# Tuning a minibinder against a YbeY family metalloprotein

An aspartate stands out at this binding site, a negative charge on strands otherwise rich in methionine, phenylalanine and other nonpolar residues. It belongs to the target, a YbeY/UPF0054 family metalloprotein from Saprolegniaceae, or possibly one domain of it. All structures and outcomes here were predicted, and none was measured.

Target sequence: MVMVNKLLRQHYGGRPLPLGVAKLKAQMNAMLRTLQLPGGQWDAGLLLTTDKHIQSLNRKHRNKDKPTDILSFPNYKVKVQGQLPHMCVESGRYLGDMFISLPYVEAFCVENETTLEERMPILVAHGLVHLMGYDHETDEDFAVMSEVEDALLENYVRHLPPHYRKERPRDSIDTE

Starting 80-residue minibinder: DDDMDDLFKILGIDDNKKFKSSEEMLKYVEKAYKKAVKELKDNPDSLSPELVMMLIKRLEVMIVQLKQGNKDVSLSGLQV

Structure prediction before any mutation:
Amino acid sequence: MVMVNKLLRQHYGGRPLPLGVAKLKAQMNAMLRTLQLPGGQWDAGLLLTTDKHIQSLNRKHRNKDKPTDILSFPNYKVKVQGQLPHMCVESGRYLGDMFISLPYVEAFCVENETTLEERMPILVAHGLVHLMGYDHETDEDFAVMSEVEDALLENYVRHLPPHYRKERPRDSIDTE
Amino acid sequence: DDDMDDLFKILGIDDNKKFKSSEEMLKYVEKAYKKAVKELKDNPDSLSPELVMMLIKRLEVMIVQLKQGNKDVSLSGLQV
Repeated sequence: MVMVNKLLRQHYGGRPLPLGVAKLKAQMNAMLRTLQLPGGQWDAGLLLTTDKHIQSLNRKHRNKDKPTDILSFPNYKVKVQGQLPHMCVESGRYLGDMFISLPYVEAFCVENETTLEERMPILVAHGLVHLMGYDHETDEDFAVMSEVEDALLENYVRHLPPHYRKERPRDSIDTE
Repeated sequence: DDDMDDLFKILGIDDNKKFKSSEEMLKYVEKAYKKAVKELKDNPDSLSPELVMMLIKRLEVMIVQLKQGNKDVSLSGLQV
């Protein structure tokens, strides 16, 4: 589920957010389907939030008093990275929560000459892989995590609704 | 202040509470779940409904784990 902190809406003065939340939700759901997690369909939480809120979380839980782009809080501590428990009850199939500071990512996009449209699915894929128990504490762990992220980013588009797929308009025409 | 700490105060959740058994903890968590659901329904403007929804999901996962006999469940997992 993708949600918006009400303080973030106040930050933009009641104007529309600078991204399509419905598209982001569809992208996250497509990524969750691509992961083929055990026991049935899994969900995750994503809260779009402010620099001040994510700084508070970063301070409290990471001992870093500064904003960041994303924080991830897994519900399950796995013995082997990426191997989630088999949860028969649907309400137990919830990976955890992700927090993204939209102003932080927006500033990053300006500085690095990219867009929220390009950056947000990368961050969501990264956060989901963290929720599966991957980390980057060592160079080896980073390489493994990066491979899983890259595979997710390469494959999720096939589960995305067609109207969100910008680069394959002729797939539906090939069978004229 | 942390908005999640404010929610815990409003909902009467003490994340430092200790339990004699997993059954006692399950009853406490189920009561907290019902309170959170009721608060979201009755007072959507007085809380951050997105944070209440996230808390509800964490409580649901905790209830499932407790019912399956997982003893490693802690209320500290609600603090985000």

Each candidate was made from, and compared with, the best design so far. Changes always refer to the binder, and the residues it touches are the target's.

## 1. S48F, E50D and R58Y

The binder's loop residue Ser48 grazed target Lys6. On helix 3, Glu50 lay against Met3, Val4, Asn5 and Leu47 of the target and hydrogen-bonded to the Lys6 backbone, while Arg58 formed a salt bridge with Asp97.

Predicted binding was much weaker. The shorter Asp50 bonded to Asn5 instead, Tyr58 only brushed Asn75, and Phe48 found no stable partner. Lost reach and lost charge pairing may both have contributed.

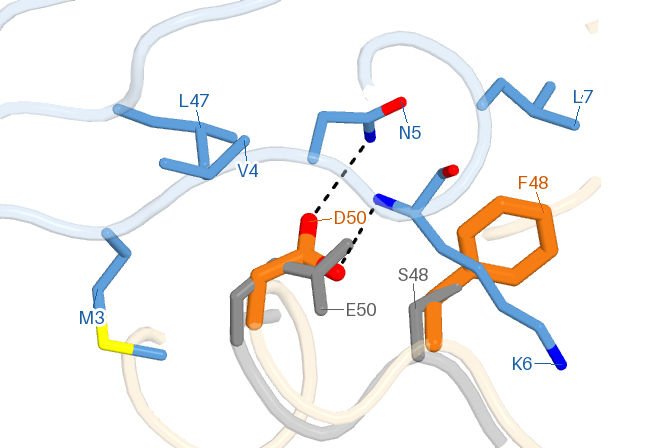
E50D and S48F, with old side chains in gray, new ones in orange, and target residues including Met3, Asn5 and Lys6 in blue. Each close-up shows one of several predicted models, with close polar atoms joined by dashes; the text follows the consensus of the predictions, so the two can differ.

## 2. E50A, M53L and M54P

Near Glu50 and its bond to target Lys6, binder Met53 touched Met3, and Met54 covered the target's Met3, Leu47, Asp97 and Phe99.

The modelled interface deteriorated sharply, and the binder shifted. Leu53 still met Met3, but Ala50 made only faint contacts and Pro54 reached just Met1 and Met3. Proline probably strained the helix, although its effect was not isolated.

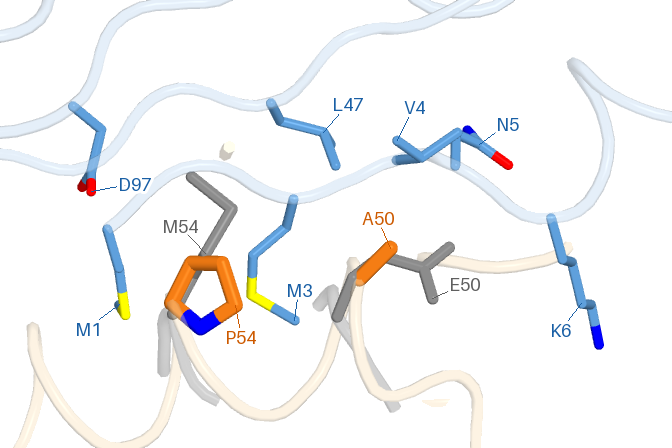
E50A and M54P beside target Met1, Met3, Leu47 and Asp97.

## 3. K57H and V61R

On helix 3, Lys57 rested against target Met1 and Tyr94, and Val61 against Asn75, Tyr76 and Tyr94.

The pair was predicted to be strongly deleterious, and the binder could not be placed reliably. Arginine may have been too large for the valine's space, or histidine a poor substitute for lysine's flexible chain.

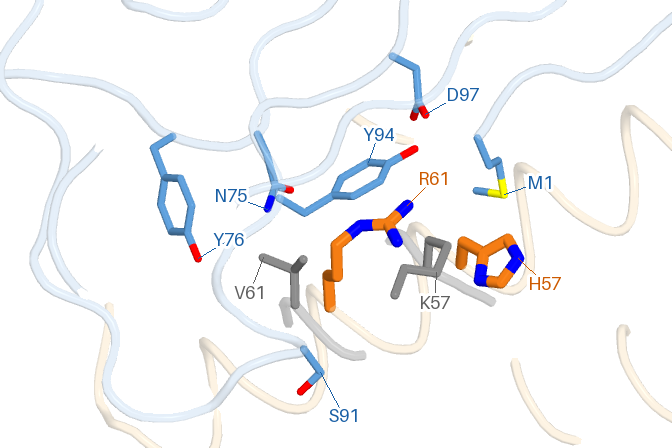
V61R and K57H near target Met1, Asn75, Tyr76 and Tyr94.

## 4. R58N and Q68A

Binder Arg58 paired with target Asp97, while Gln68, farther along helix 3, skimmed Met87.

Predicted affinity was lower. Asn58 hydrogen-bonded to Asp97, and Ala68 made no lasting contact. A neutral amide plausibly could not replace the attraction between opposite charges.

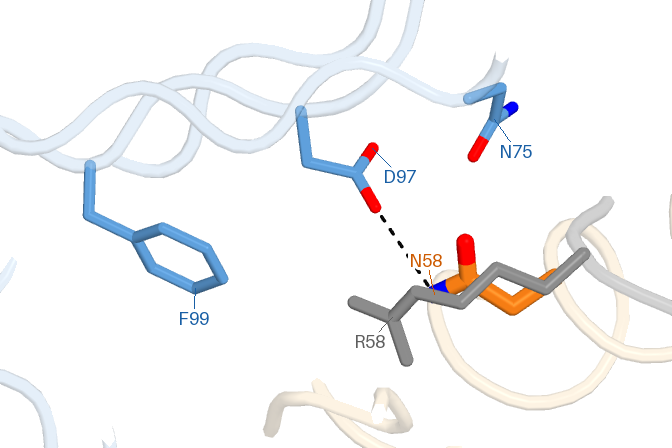
R58N with target Asn75, Asp97 and Phe99.

## 5. Q65M and Q79S

Gln65 on helix 3 leaned on target Tyr76, and Gln79 in the binder's tail lightly touched Lys60 and His61.

Predicted binding was essentially unchanged, so the starting design stayed. Met65 kept the Tyr76 contact and Ser79 settled against His61 and Phe73, with no evident net benefit.

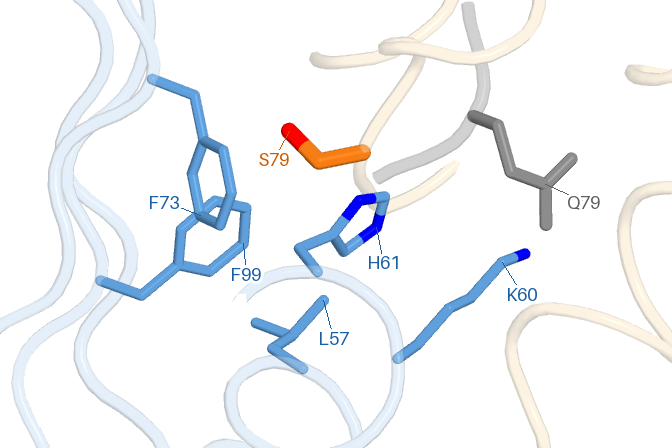
Q79S near target Lys60, His61 and Phe73.

## 6. K57M and V61F

Binder Lys57 and Val61 shared target Tyr94, with the lysine also reaching Met1 and the valine Asn75 and Tyr76.

Predicted binding was greatly reduced, and no trustworthy arrangement emerged. Losing the charge or adding a bulky ring could have been responsible.

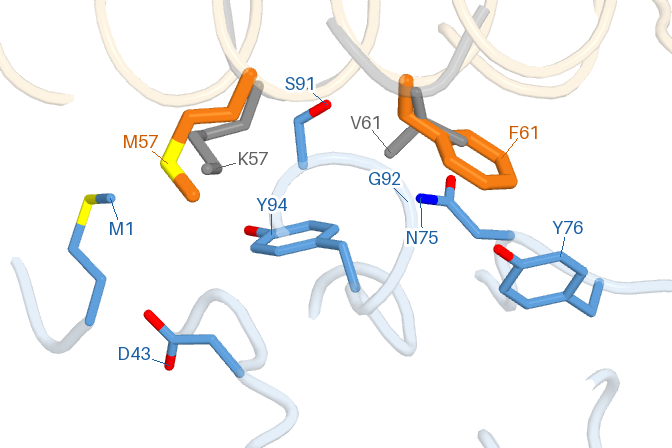
V61F and K57M among target Met1, Asn75, Tyr76 and Tyr94.

## 7. D3N and K57G

Asp3 on binder helix 1 grazed target Leu7, while Lys57 lay along Met1 and Tyr94.

Predicted affinity was far lower, with the binder's position uncertain. Glycine removes the side chain and tends to destabilize helices, making it the likelier, though unproven, cause.

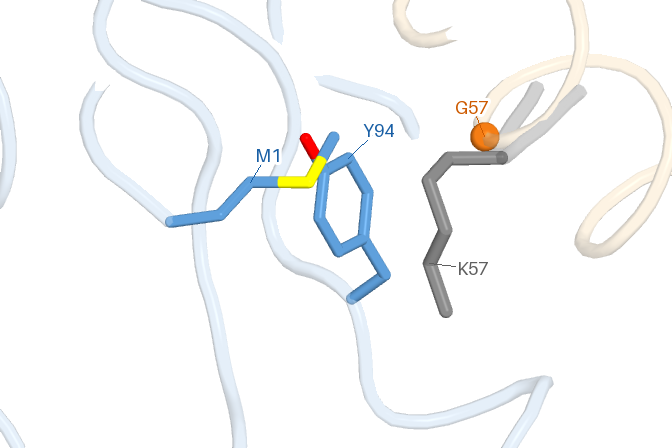
K57G laid onto the earlier design's pose, with target Met1 and Tyr94.

## 8. D3L and P49Y

Binder Asp3 had only its marginal contact with target Leu7, and Pro49, at the start of helix 3, had no consistent partner.

The modelled interface improved, and both changes were carried forward. Leu3 and Tyr49 merely brushed Leu7 and Lys6, respectively. Binder Glu50 traded its bond to the Lys6 backbone for a salt bridge with that lysine, while binder Leu47 met Leu7 and Met4 met Lys60. The benefit may therefore have been indirect.

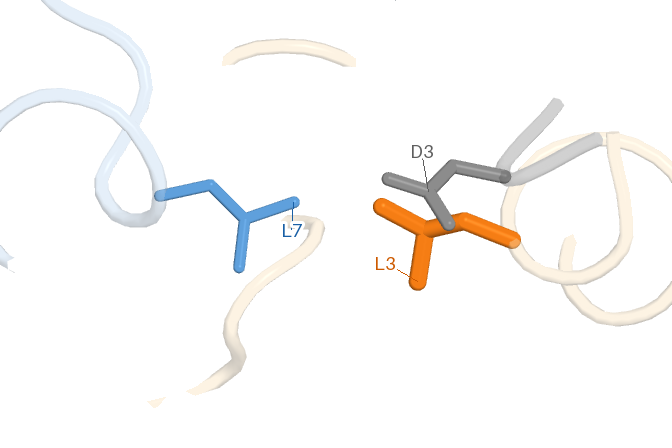
D3L beside target Leu7.

## 9. Q65R

In the new best design so far, Gln65 still rested on target Tyr76.

This single change was predicted to be beneficial and was kept. Arg65 stayed on Tyr76, and in the binder's tail Gln79 gained contact with Lys60 and Val80 with Phe73 and Phe99, though some other contacts lapsed. Arginine's flat, charged tip may suit the aromatic ring, an attraction the methionine tried earlier could not offer.

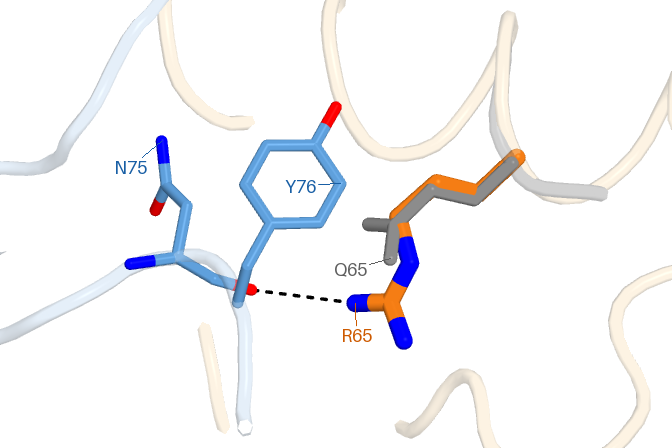
Q65R with target Asn75 and Tyr76.

## 10. L3M, E60V and Q79Y

Binder Leu3 skimmed target Leu7, Glu60 on helix 3 skimmed Ser91, and Gln79 lay against Lys60.

Predicted binding was weaker. Yet binder Met3 and Val60 engaged their partners more fully, and Tyr79 reached His61, Phe73 and Phe99 and hydrogen-bonded to Asp97. Losses elsewhere may have outweighed this, as binder Val64 left Ser91 and Gly92, and Val80 left Phe73.

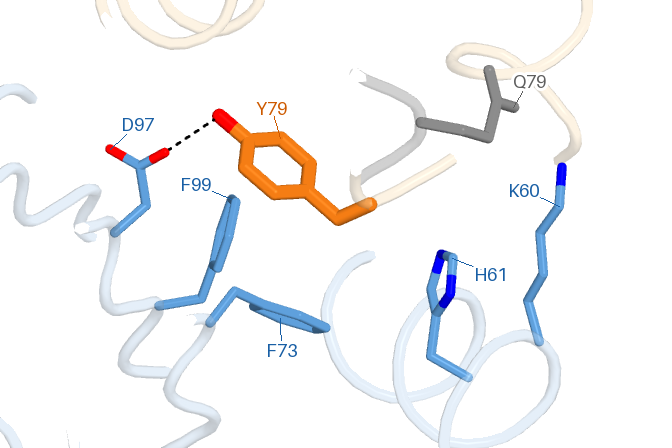
Q79Y among target His61, Phe73, Asp97 and Phe99.

## 11. Q79S

Here the only change shortened Gln79, the tail residue resting on target Lys60.

Predicted binding was reduced. Ser79 held no stable contact and the binder shifted, bringing its Leu3 onto Phe73 and Phe99 and drawing its Val61 away from Tyr94. Glutamine may have helped steady this version of the complex.

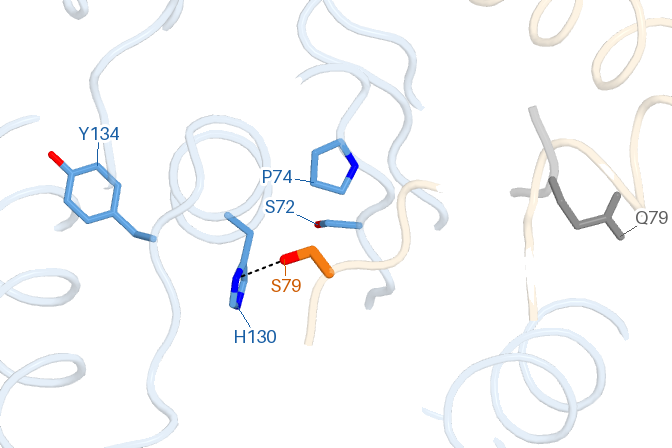
Q79S, with the old binder laid onto the new pose, near target Ser72, Pro74, His130 and Tyr134.

## 12. K57M and V61M

Methionines replaced binder Lys57, which touched target Met1 and Tyr94, and Val61, which touched Asn75, Tyr76 and Tyr94.

The modelled interface deteriorated severely, leaving no dependable placement. As in candidates 3 and 6, crowding at position 61 could not be separated from loss of the lysine.

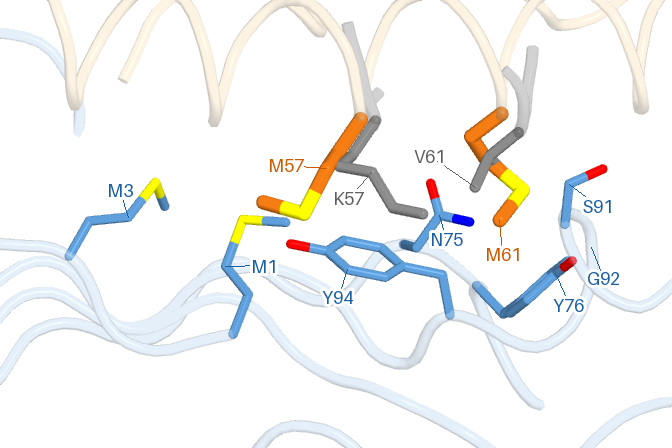
V61M and K57M near target Met1, Asn75, Tyr76 and Tyr94.

## 13. D45Q, M53I and V64A

The binder's loop residue Asp45 grazed target Lys6. On helix 3, Met53 touched Met3, and Val64 sat against Val89, Ser91 and Gly92.

Predicted affinity was higher, and all three changes were retained. Ile53 contacted both Met1 and Met3, Ala64 eased away from the target loop, and Gln45 remained peripheral. Binder Asp2, Tyr49 and Glu50 gained packing against Lys60, Lys6 and Asn5, respectively. Broader nonpolar contact at position 53 or extra room at 64 might explain the gain.

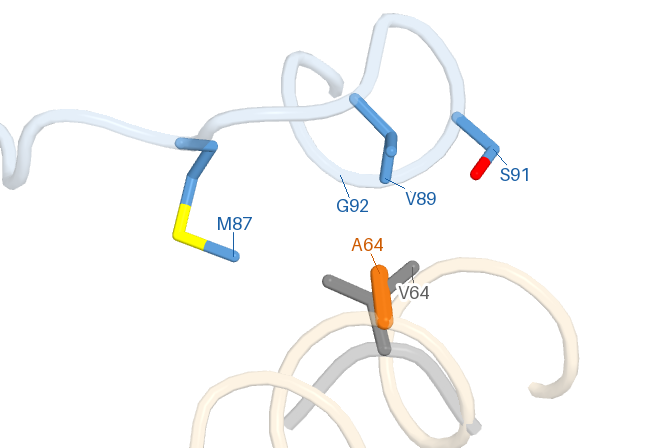
V64A facing target Met87, Val89, Ser91 and Gly92.

## 14. S48A, K67E and Q79S

Binder Ser48 in the loop and Lys67 on helix 3 had no regular partners, whereas Gln79 touched target Lys60.

The combination was predicted to be neutral and was not kept. Ala48 and Glu67 stayed unengaged. Ser79 made backbone hydrogen bonds with Lys60 and His61, perhaps offsetting packing lost elsewhere.

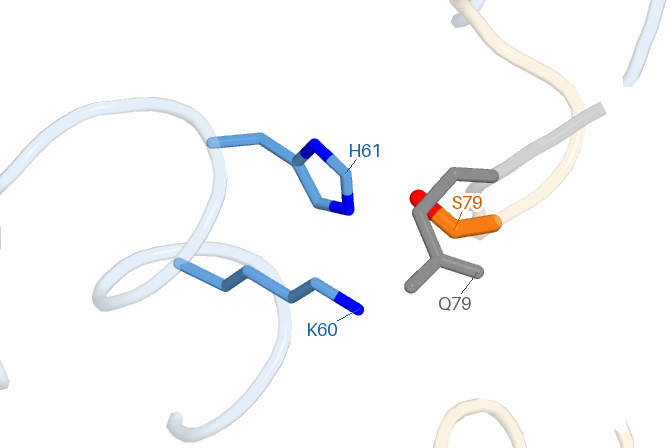
Q79S beside target Lys60 and His61.

## 15. Q79S

Gln79, still against target Lys60, was again changed alone, now in the design from candidate 13.

Predicted binding was about unchanged, and glutamine stayed. Ser79 hydrogen-bonded to Lys60 and made a backbone bond with His61. The contrast with candidate 11 suggests that serine's effect depended on the rest of the binder.

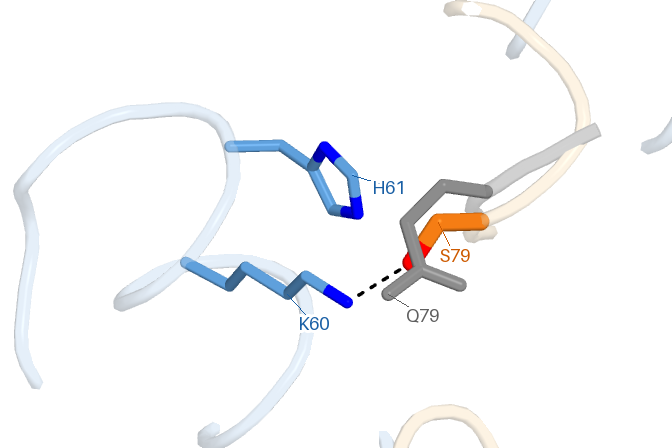
Q79S with target Lys60 and His61.

## 16. S46L, Y49F and K57L

The binder's loop residue Ser46 brushed target Lys6, Tyr49 pressed against it, and Lys57 lay on Met1 and Tyr94.

Predicted binding was far weaker. Phe49 and Leu57 kept the same partners, while Leu46 had no steady one. Binder Glu50 lost its salt bridge to Lys6, and binder Leu47 left Leu7. These losses may have mattered, as may the missing charge at position 57.

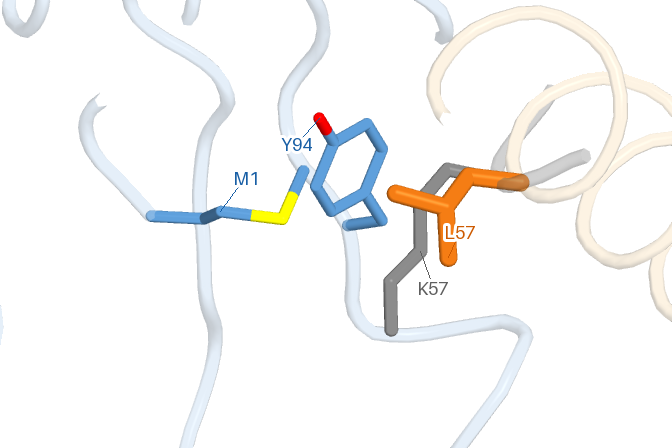
K57L against target Met1 and Tyr94.

## 17. E60R and V80I

Binder Glu60 just reached target Ser91, and the terminal Val80 lay on Phe73 and Phe99.

The changes were predicted to be neutral and were not adopted. Arg60 settled against Ser91, and Ile80 covered the same rings, which apparently accepted either branched side chain.

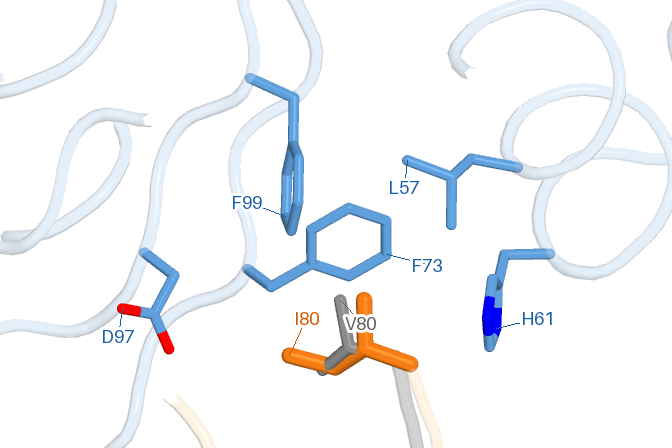
V80I near target Phe73 and Phe99.

## What the predictions favor

The best design overall was candidate 13, carrying D3L, D45Q, P49Y, M53I, V64A and Q65R. Its predicted binding was much stronger than that of the start, and its interface was modelled with confidence.

Final sequence: DDLMDDLFKILGIDDNKKFKSSEEMLKYVEKAYKKAVKELKDNPQSLSYELVIMLIKRLEVMIARLKQGNKDVSLSGLQV

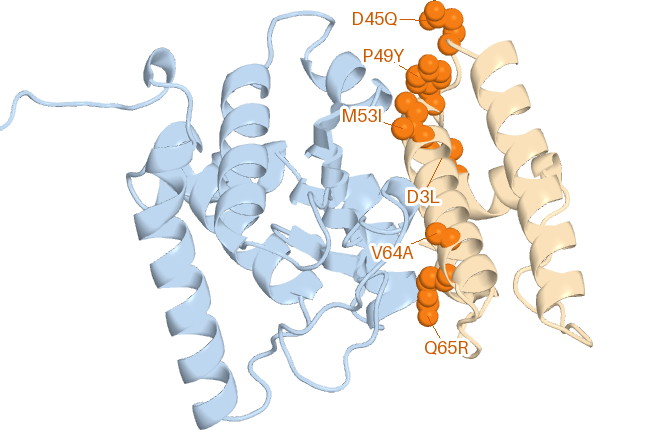
The final complex, with the target in pale blue, the binder in pale orange, and side chains that differ from the start as orange spheres.

The predictions favor an interface carried by binder helix 3. At its core, nonpolar Ile53 and Met54 cover the target's strands around Met3. Charged residues flank them, with the long Glu50 reaching target Lys6 and Arg58 pairing with target Asp97. Lys57 and a compact Val61 suit the surface around target Tyr94, and Arg65, the only improvement isolated by a single change, suits Tyr76. Farther out, binder Gln68 bonds to the backbone of target His86 and Cys88, acidic Asp2 and Asp5 pair with target Lys60, and a branched nonpolar residue at position 80 covers Phe73 and Phe99.

The predictions argue against shortening Glu50, putting proline or glycine in the middle of helix 3, removing the charge of Arg58, enlarging Val61 or replacing Lys57, although each was tried only alongside other changes. They also caution against adding bulk simply to gain contacts, since a new contact can come with losses elsewhere.